The binder covers an exposed β-strand, a neighbouring helix and a small adjoining patch on an acyl-CoA thioester hydrolase from Roseibium. It is a 92-residue minibinder whose fifth strand pairs with that target strand while its fourth lies by the helix.

Target sequence: MNKLPDSLEAYPFKSEDKIRYGDCDAMGHVNNAVFSTFLETGRVEVLMDDRADVLSEDCGFVIVRLELDYMGEVRWPGKVQTGTGVLSVNSSSVAFGQMVFQDGKPVARAKSVIVQMNKTTRKSQRLSDFARERFKACQLEGVDA

Starting binder: GSSAEVEVDYRSGDDTRHLTVTVEVSLDDMGQPVADFSVDGFPSVREVLDPGIPSVDLVVTFRNEDLSLTVTATATFDGDELTDLEVEVRLN

Predicted structure:
Amino acid sequence: MNKLPDSLEAYPFKSEDKIRYGDCDAMGHVNNAVFSTFLETGRVEVLMDDRADVLSEDCGFVIVRLELDYMGEVRWPGKVQTGTGVLSVNSSSVAFGQMVFQDGKPVARAKSVIVQMNKTTRKSQRLSDFARERFKACQLEGVDA
Amino acid sequence: GSSAEVEVDYRSGDDTRHLTVTVEVSLDDMGQPVADFSVDGFPSVREVLDPGIPSVDLVVTFRNEDLSLTVTATATFDGDELTDLEVEVRLN
């Protein structure tokens, strides 16, 4: 996986999640789907911050790629912060780079790809010009997709 | 549908090691279809599915210092009903 910034300050979008007792195994380590939840929260912050009409009519976003590097354990109790930025914008898809931190320490990093899909035709659909400009404004500097 | 399981044997030094990959499709608390990826030695991953989207492969790569693998899940829906789930695993 290409290098992503390892400081939260480098990411255009930042989100925070409180770790819940129910998210942990018997040893206090985060186990189940919780990492994907942290990552999803970060991506939603990018999409919803503009609240705008990033999504075209009759469309939805679907994740098609997720690369996860687990770099350390996340422990309860506590919080995590997720940095999120855009790596690339294609015709109908967007690639995100994300890093999850606990107490300033990177614990996971991710690259993901979402695709805009038309619900009626069931095919990918080109992002609107507005959406493309929104995502480009959120690009990580100096990082290739 | 429900779940698919793939077992992978691979060599690590002189030892043969075994890992299990499970993908389970279910409904979450809000009634949304979700796929849970369970891979021995990794925290699980959950992704929300959209049954209005055709059979798009969902490709998840799990990596740590010791192991890297890619899981490809293809879920097929008829309306809101899961009709097929295929899972493929590739050691990287």

Every structure and outcome here is a computed view of the interface, not a laboratory measurement. Each step mutates the running best, and residues belong to the binder unless marked as the target's.

## Step 1

F42 rests on target Y70, while R63 touches target D69 and forms backbone hydrogen bonds with target L68 and Y70. Is F42Y+R63S tolerated without loss of predicted affinity?

Prediction: No, modelled affinity falls sharply. The binder has no reliable placement, so neither mutation can be singled out.

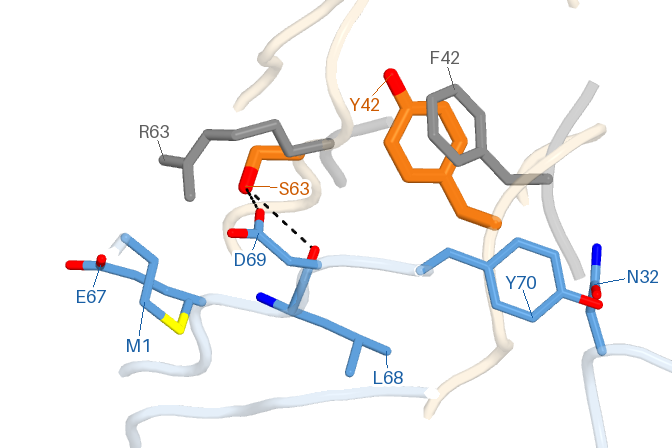
F42Y+R63S near target L68, D69 and Y70, with old side chains gray, new ones orange and target residues blue. Throughout, dashed lines are the polar contacts of just the one model drawn; the description keeps to bonds found in a majority of the models.

## Step 2

S44 hydrogen-bonds to the backbone of target N32 and A33, and L58 lies against target I63 and V64. How does S44R+L58R alter recognition of the target?

Prediction: Recognition becomes far worse, with no dependable pose. Long, charged arginines may fit poorly in a small polar site or against hydrophobic neighbours.

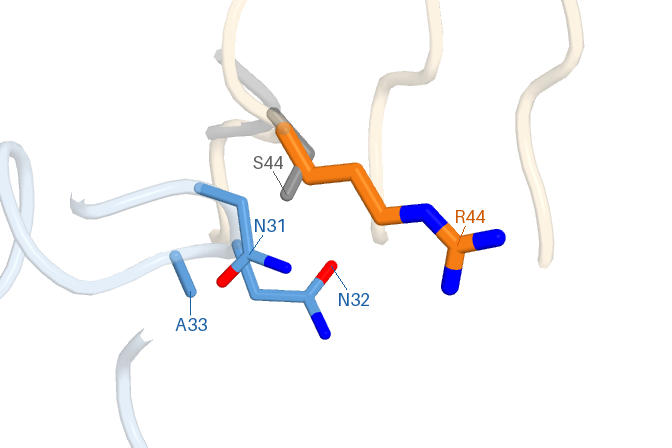
S44R overlaid on the earlier pose, near target N31, N32 and A33.

## Step 3

V59 pairs its backbone with target V64 and L66 and touches target R65. If V59K were the only difference from the running best, would modelled binding remain the same?

Prediction: No, it is expected to decrease greatly, and the placement becomes uncertain. Lysine may be repelled by target R65, and it favors strands less than valine does.

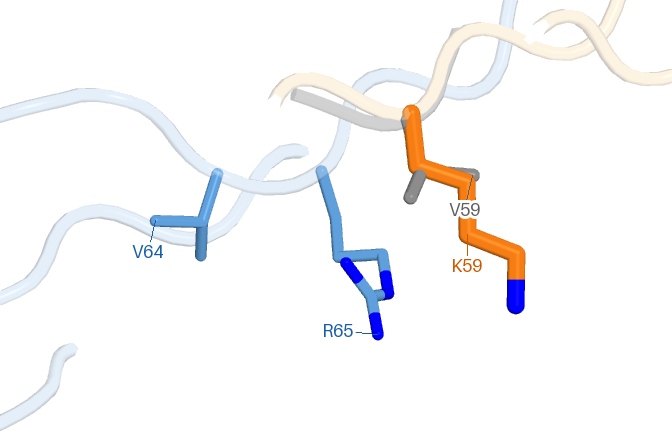
V59K overlaid on the earlier pose, beside target V64 and R65.

## Step 4

F42 contacts target Y70, and P43 nestles against target N31, F35 and Y70. Does predicted affinity withstand F42G+P43F?

Prediction: No, computed affinity drops, and no clear pose emerges. Moving the aromatic ring along and removing the rigid proline may loosen this stretch.

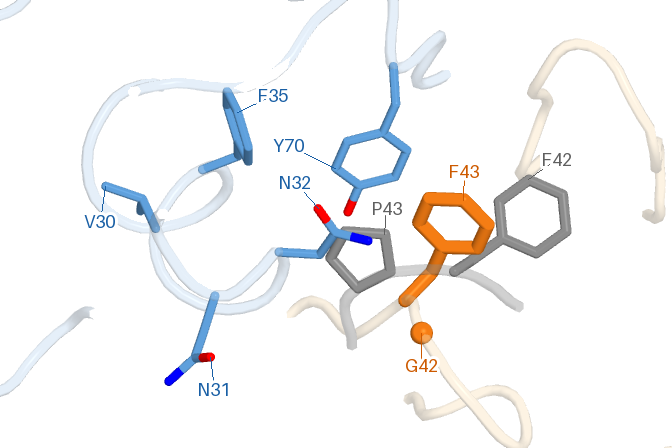
F42G+P43F near target N31, F35 and Y70.

## Step 5

P43 sits against target N31, F35 and Y70, whereas N64 only grazes that tyrosine. What does P43G+N64Q do to recognition?

Prediction: Recognition worsens greatly, leaving the binder's position unresolved. Losing proline's ring is a plausible cause, although N64Q may contribute.

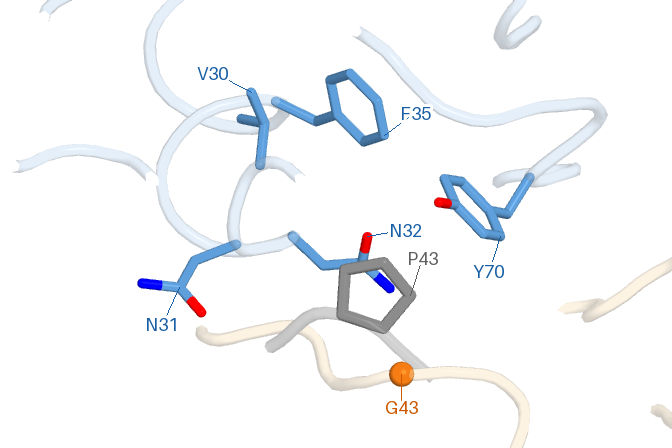
P43G near target N31, F35 and Y70.

## Step 6

Loop residue P54 leans on target R122, and V59 touches target R65 from the paired strand. Would modelled binding remain the same with P54E+V59T?

Prediction: Yes, it is expected to stay about level, and the pair is not kept. T59 retains the backbone bonds to target V64 and L66, probably because threonine is β-branched like valine. E54 hardly reaches target R122, despite their opposite charges.

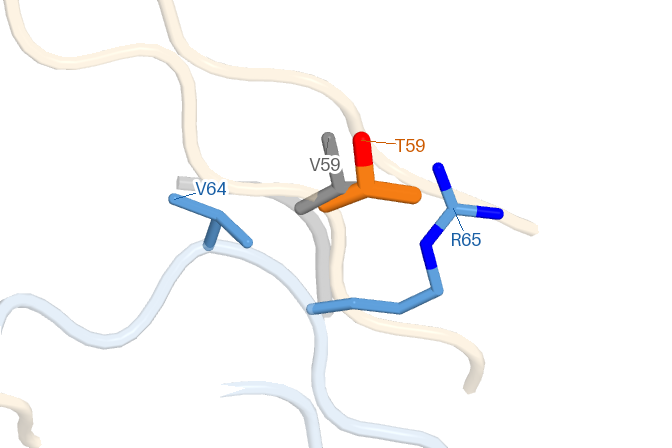
V59T beside target V64 and R65.

## Step 7

D57, on the fifth strand, only brushes target V64. Is D57E tolerated without loss of predicted affinity?

Prediction: No, modelled affinity falls steeply, and the binder cannot be placed with confidence. The old contacts do not explain such a cost for one extra methylene group.

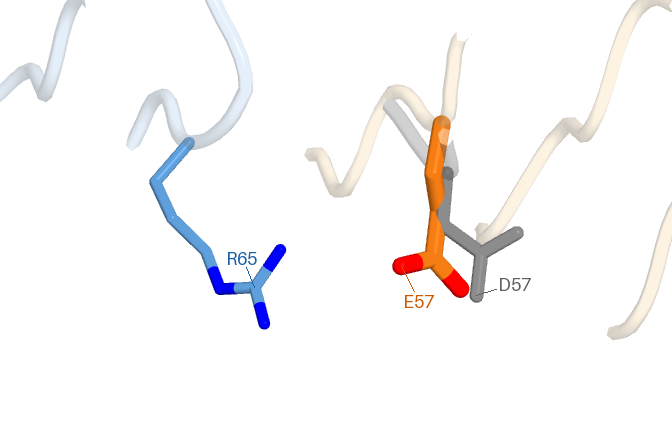
D57E overlaid on the earlier pose, beside target R65.

## Step 8

P43 meets target N31, F35 and Y70, while F62 skims target L68 and Y70. How does P43E+F62Y alter recognition?

Prediction: Recognition is far worse, without a trustworthy pose. Every replacement of P43 so far accompanies a loss, suggesting that proline suits the starting pose, but each comes with a second mutation.

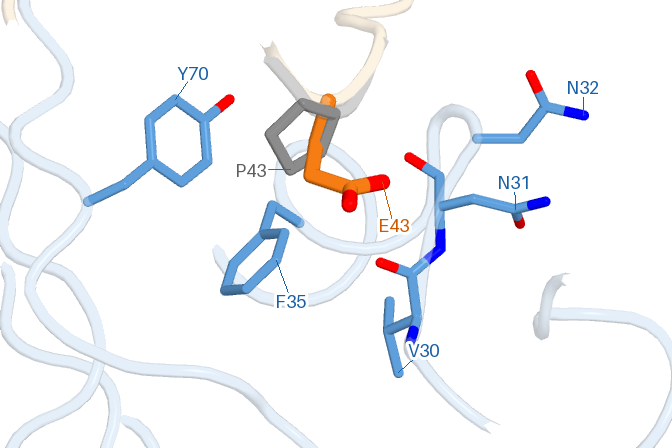
P43E overlaid on the earlier pose, near target N31, F35 and Y70.

## Step 9

I53, in the loop between the fourth and fifth strands, rests on target M117. If I53V were the only difference, would modelled binding remain the same?

Prediction: No, it is expected to increase, and this becomes the running best. The pose shifts, putting V53 against target V62. E47 gains a hydrogen bond to target S36 and contact with target L68, and D50 bonds to the backbone of target I63. F42 and P43 leave target Y70, and S44 loses its bond to target A33. The smaller side chain may let the binder settle differently.

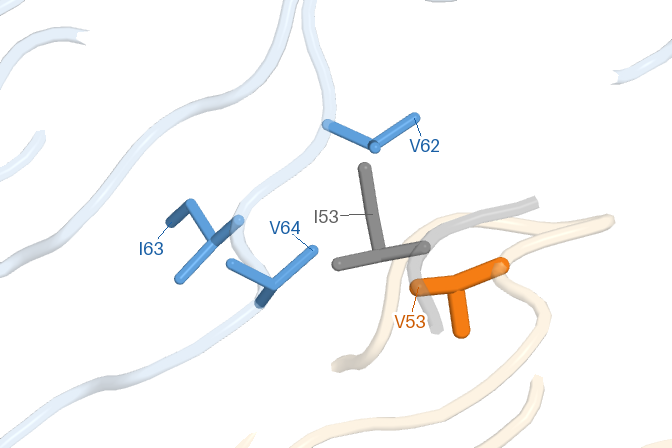
I53V near target V62, I63 and V64, with the old binder overlaid on the new pose.

## Step 10

On the fourth strand, V45 touches target N32, while E47 hydrogen-bonds to target S36 and lies against target L66 and L68. Is predicted affinity preserved with V45L+E47Q?

Prediction: Yes, computed affinity even improves, and both mutations carry forward. L45 reaches target Y70 as well as N32, while Q47 keeps target S36 and L66. V60 gains contact with target L68, and T61 with target D69. Leucine's reach, the removal of a charge beside hydrophobic residues, or both may help.

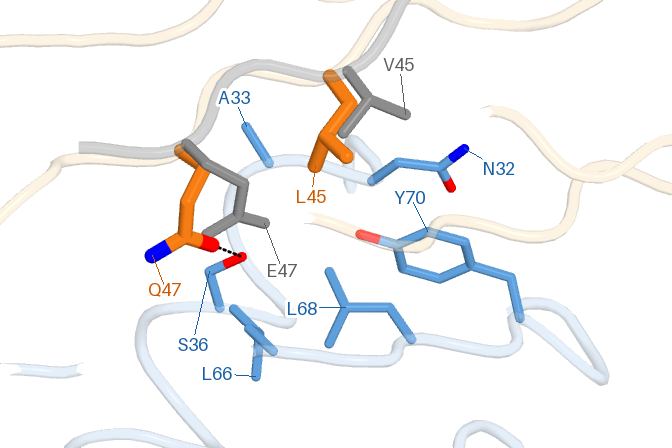
V45L+E47Q near target N32, S36, L66 and Y70.

## Step 11

D57 now holds V59's former place, pairing with the backbone of target V64 and L66, and forms a salt bridge with target R65. How does D57E alter recognition in this setting?

Prediction: Recognition worsens. E57 keeps those interactions and V53 gains target V64 and M117, but D50 loses its bond to target I63 and V60 leaves target L68. The longer side chain may nudge the surrounding interface.

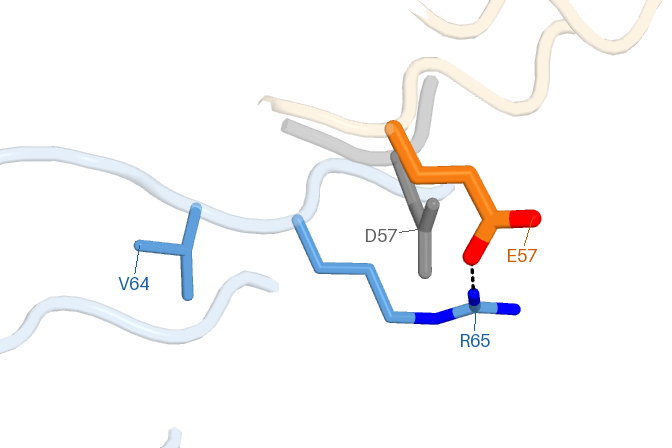
D57E beside target V64 and R65.

## Step 12

D50 touches target V62 and bonds to the backbone of target I63, while L58 scarcely meets target L66. Would D50E+L58A leave modelled binding unchanged?

Prediction: No, a large decrease is expected, with no reliable placement. Glutamate may overshoot the hydrogen bond, or alanine may weaken the binder's own strand.

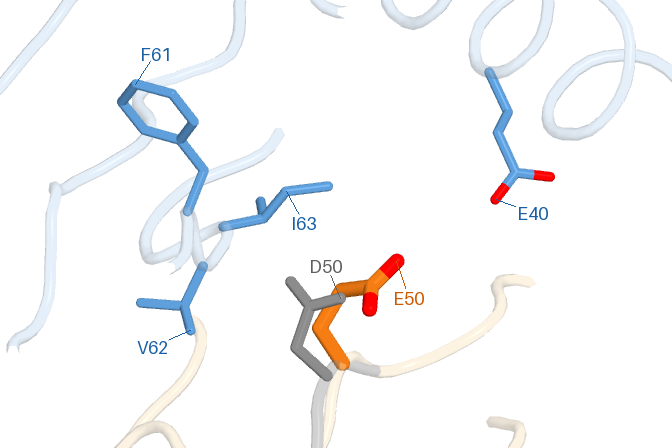
D50E near target E40, F61, V62 and I63.

## Step 13

L45 spans target N32 and Y70, and D50 engages target V62 and I63. Is L45V+D50I tolerated without loss of predicted affinity?

Prediction: No, modelled affinity falls greatly. The pose shifts, with V45 making only glancing contacts and I50 lying on target G60, F61 and V62. F42 and P43 return to target Y70, while D57 loses its backbone bond to target V64. Disturbed strand pairing, from either mutation, may outweigh the gains.

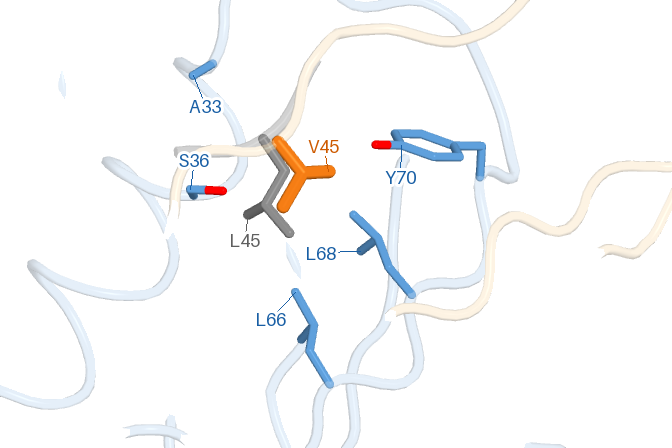
L45V near target S36, L68 and Y70, with the old binder overlaid on the new pose.

## Step 14

S44 now makes only faint contact with target N32. How does S44Q alter recognition?

Prediction: Recognition is essentially unchanged, and serine stays. Q44 finds no lasting partner, suggesting that this side chain matters little in the current pose.

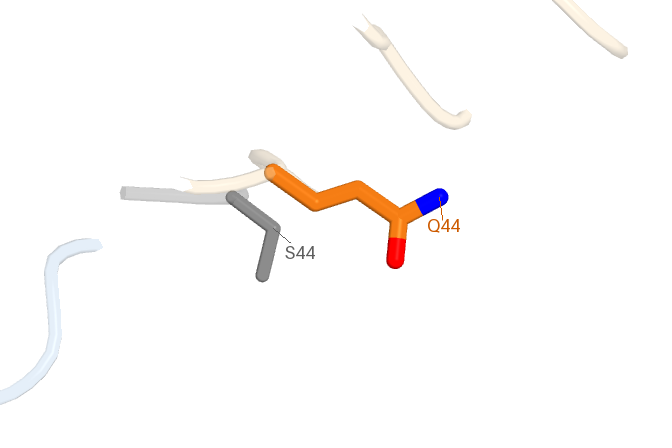
S44Q, with no target residue close enough to draw.

## Step 15

Q47 bonds to target S36 and touches target L66. R63 forms a salt bridge with target D69 and bonds to the backbone of target Y70, though near the like-charged target R109. With Q47M+R63K, would modelled binding remain the same?

Prediction: No, it is expected to decrease. M47 contacts target L66 and L68 without the hydrogen bond, and K63 has no stable contact. New bonds from P43 to target N32 and T61 to target D69 apparently fail to compensate.

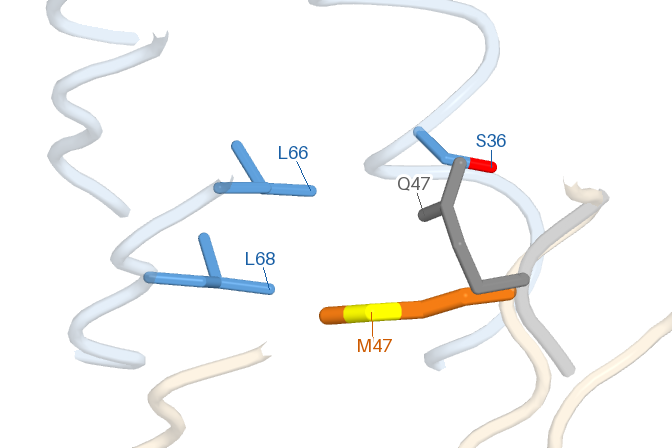
Q47M near target S36, L66 and L68.

## Step 16

S44 grazes target N32, while V59 now pairs with target L66 and L68 and touches target E67. Does predicted affinity withstand S44M+V59T?

Prediction: No, computed affinity drops sharply. M44 engages target Y70, but T59 slips back to pair with target V64 and L66, and D57 loses its backbone bond to target L66. This change of register, the alignment of the paired strands, probably hurts. Threonine's tolerance in step 6 comes in a design that already has that earlier register.

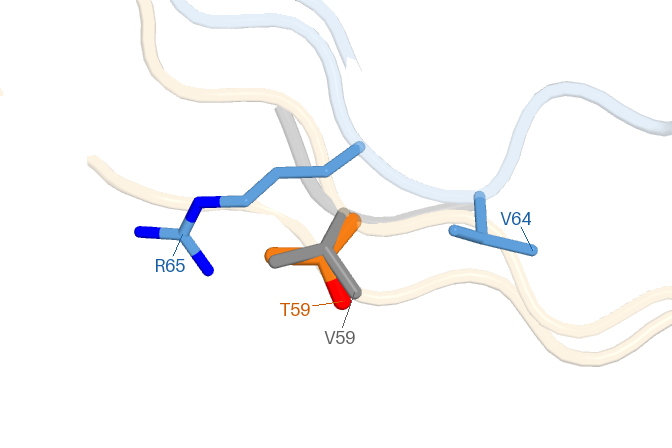
V59T near target V64 and R65, with the old binder overlaid on the new pose.

## Step 17

At the start of the fifth strand, V56 rests on target V64, which S55 only brushes. What does S55N+V56I do to recognition?

Prediction: Recognition becomes far worse. N55 has no consistent partner, and I56 merely skims target V62. D50 loses its bond to target I63, and D57 its packing against target R65. Added bulk may dislodge this end of the strand.

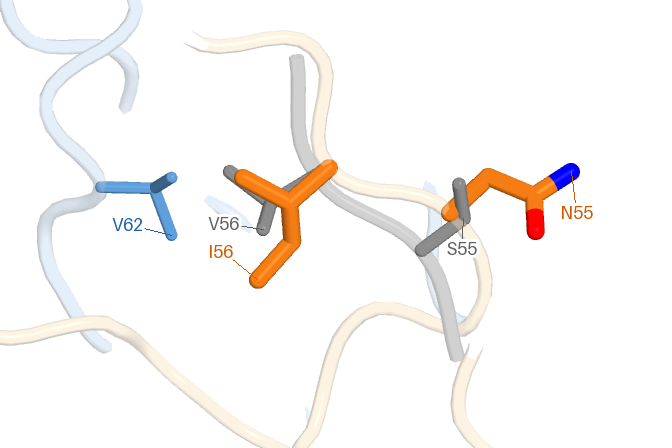
S55N+V56I near target V62, with the old binder overlaid on the new pose.

## Step 18

Loop residue G52 hardly reaches target R122, and N64 has no lasting target contact. If G52L+N64I were the only difference, would modelled binding remain the same?

Prediction: No, it is expected to increase, and both mutations are kept. L52 nestles among target V62, M117, K119 and R122, while I64 remains unengaged. S44 and R46 gain backbone hydrogen bonds to target Y70 and S36 respectively, although D50 loses its bond to target I63. Leucine filling this patch is the likelier cause, but it is not tested alone.

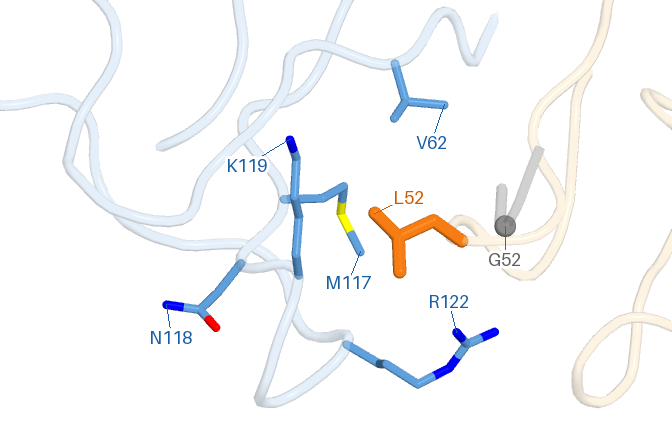
G52L near target V62, M117, K119 and R122.

## Step 19

D50 now simply touches target V62, while D57 pairs with target V64 and L66 and bridges to target R65. Is D50S+D57E tolerated without loss of predicted affinity?

Prediction: Yes, modelled affinity is about unchanged, and the running best stands. S50 still touches target V62, and E57 keeps the pairing and salt bridge. Glutamate may cost less now that D50's hydrogen bond is already gone, or D50S may compensate.

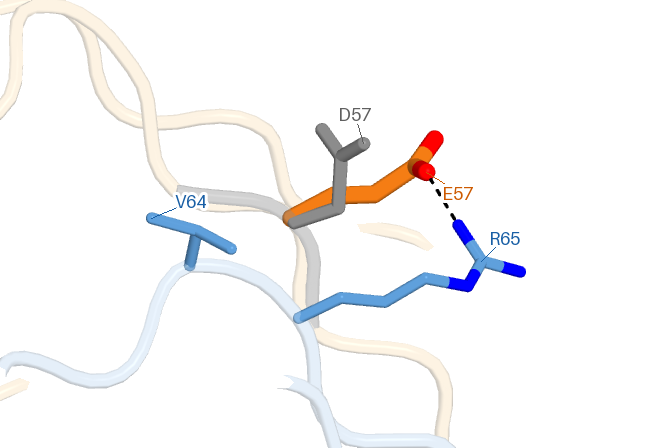
D57E beside target V64 and R65.

## What the target wants

The best design overall comes from step 18. It carries V45L+E47Q+G52L+I53V+N64I and is predicted to bind far better than the start, with a confidently modelled interface.

Final binder: GSSAEVEVDYRSGDDTRHLTVTVEVSLDDMGQPVADFSVDGFPSLRQVLDPLVPSVDLVVTFRIEDLSLTVTATATFDGDELTDLEVEVRLN

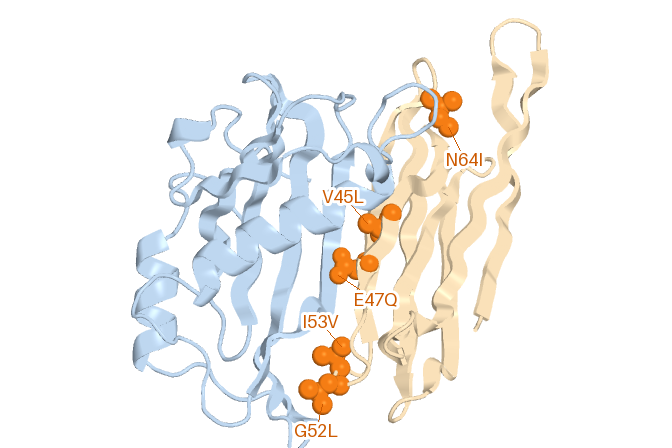
The final complex, with the target pale blue, the binder pale orange and side chains that differ from the start as orange spheres.

The predictions favor a binder strand whose positions 57, 59 and 61 pair with the backbone of target V64, L66, L68 and Y70. They favor an acid at 57 facing target R65, with aspartate the safer choice, and valines at 56 and 59. V60 and F62 add hydrophobic cover for target Y70.

In the loop, they favor leucine at 52 and compact valine at 53 over target V62 and M117, while D80, in another loop, forms a salt bridge with target R122. On the fourth strand, leucine at 45 and neutral, polar glutamine at 47 are favored as a pair, with the backbones of S44 and R46 supplying hydrogen bonds.

The predictions disfavor a positive charge facing target R65, extra bulk at 55 and 56 together, and changes that pull the strand back to its starting register. As D57E shows, a mutation's predicted cost depends on the pose and the mutations around it.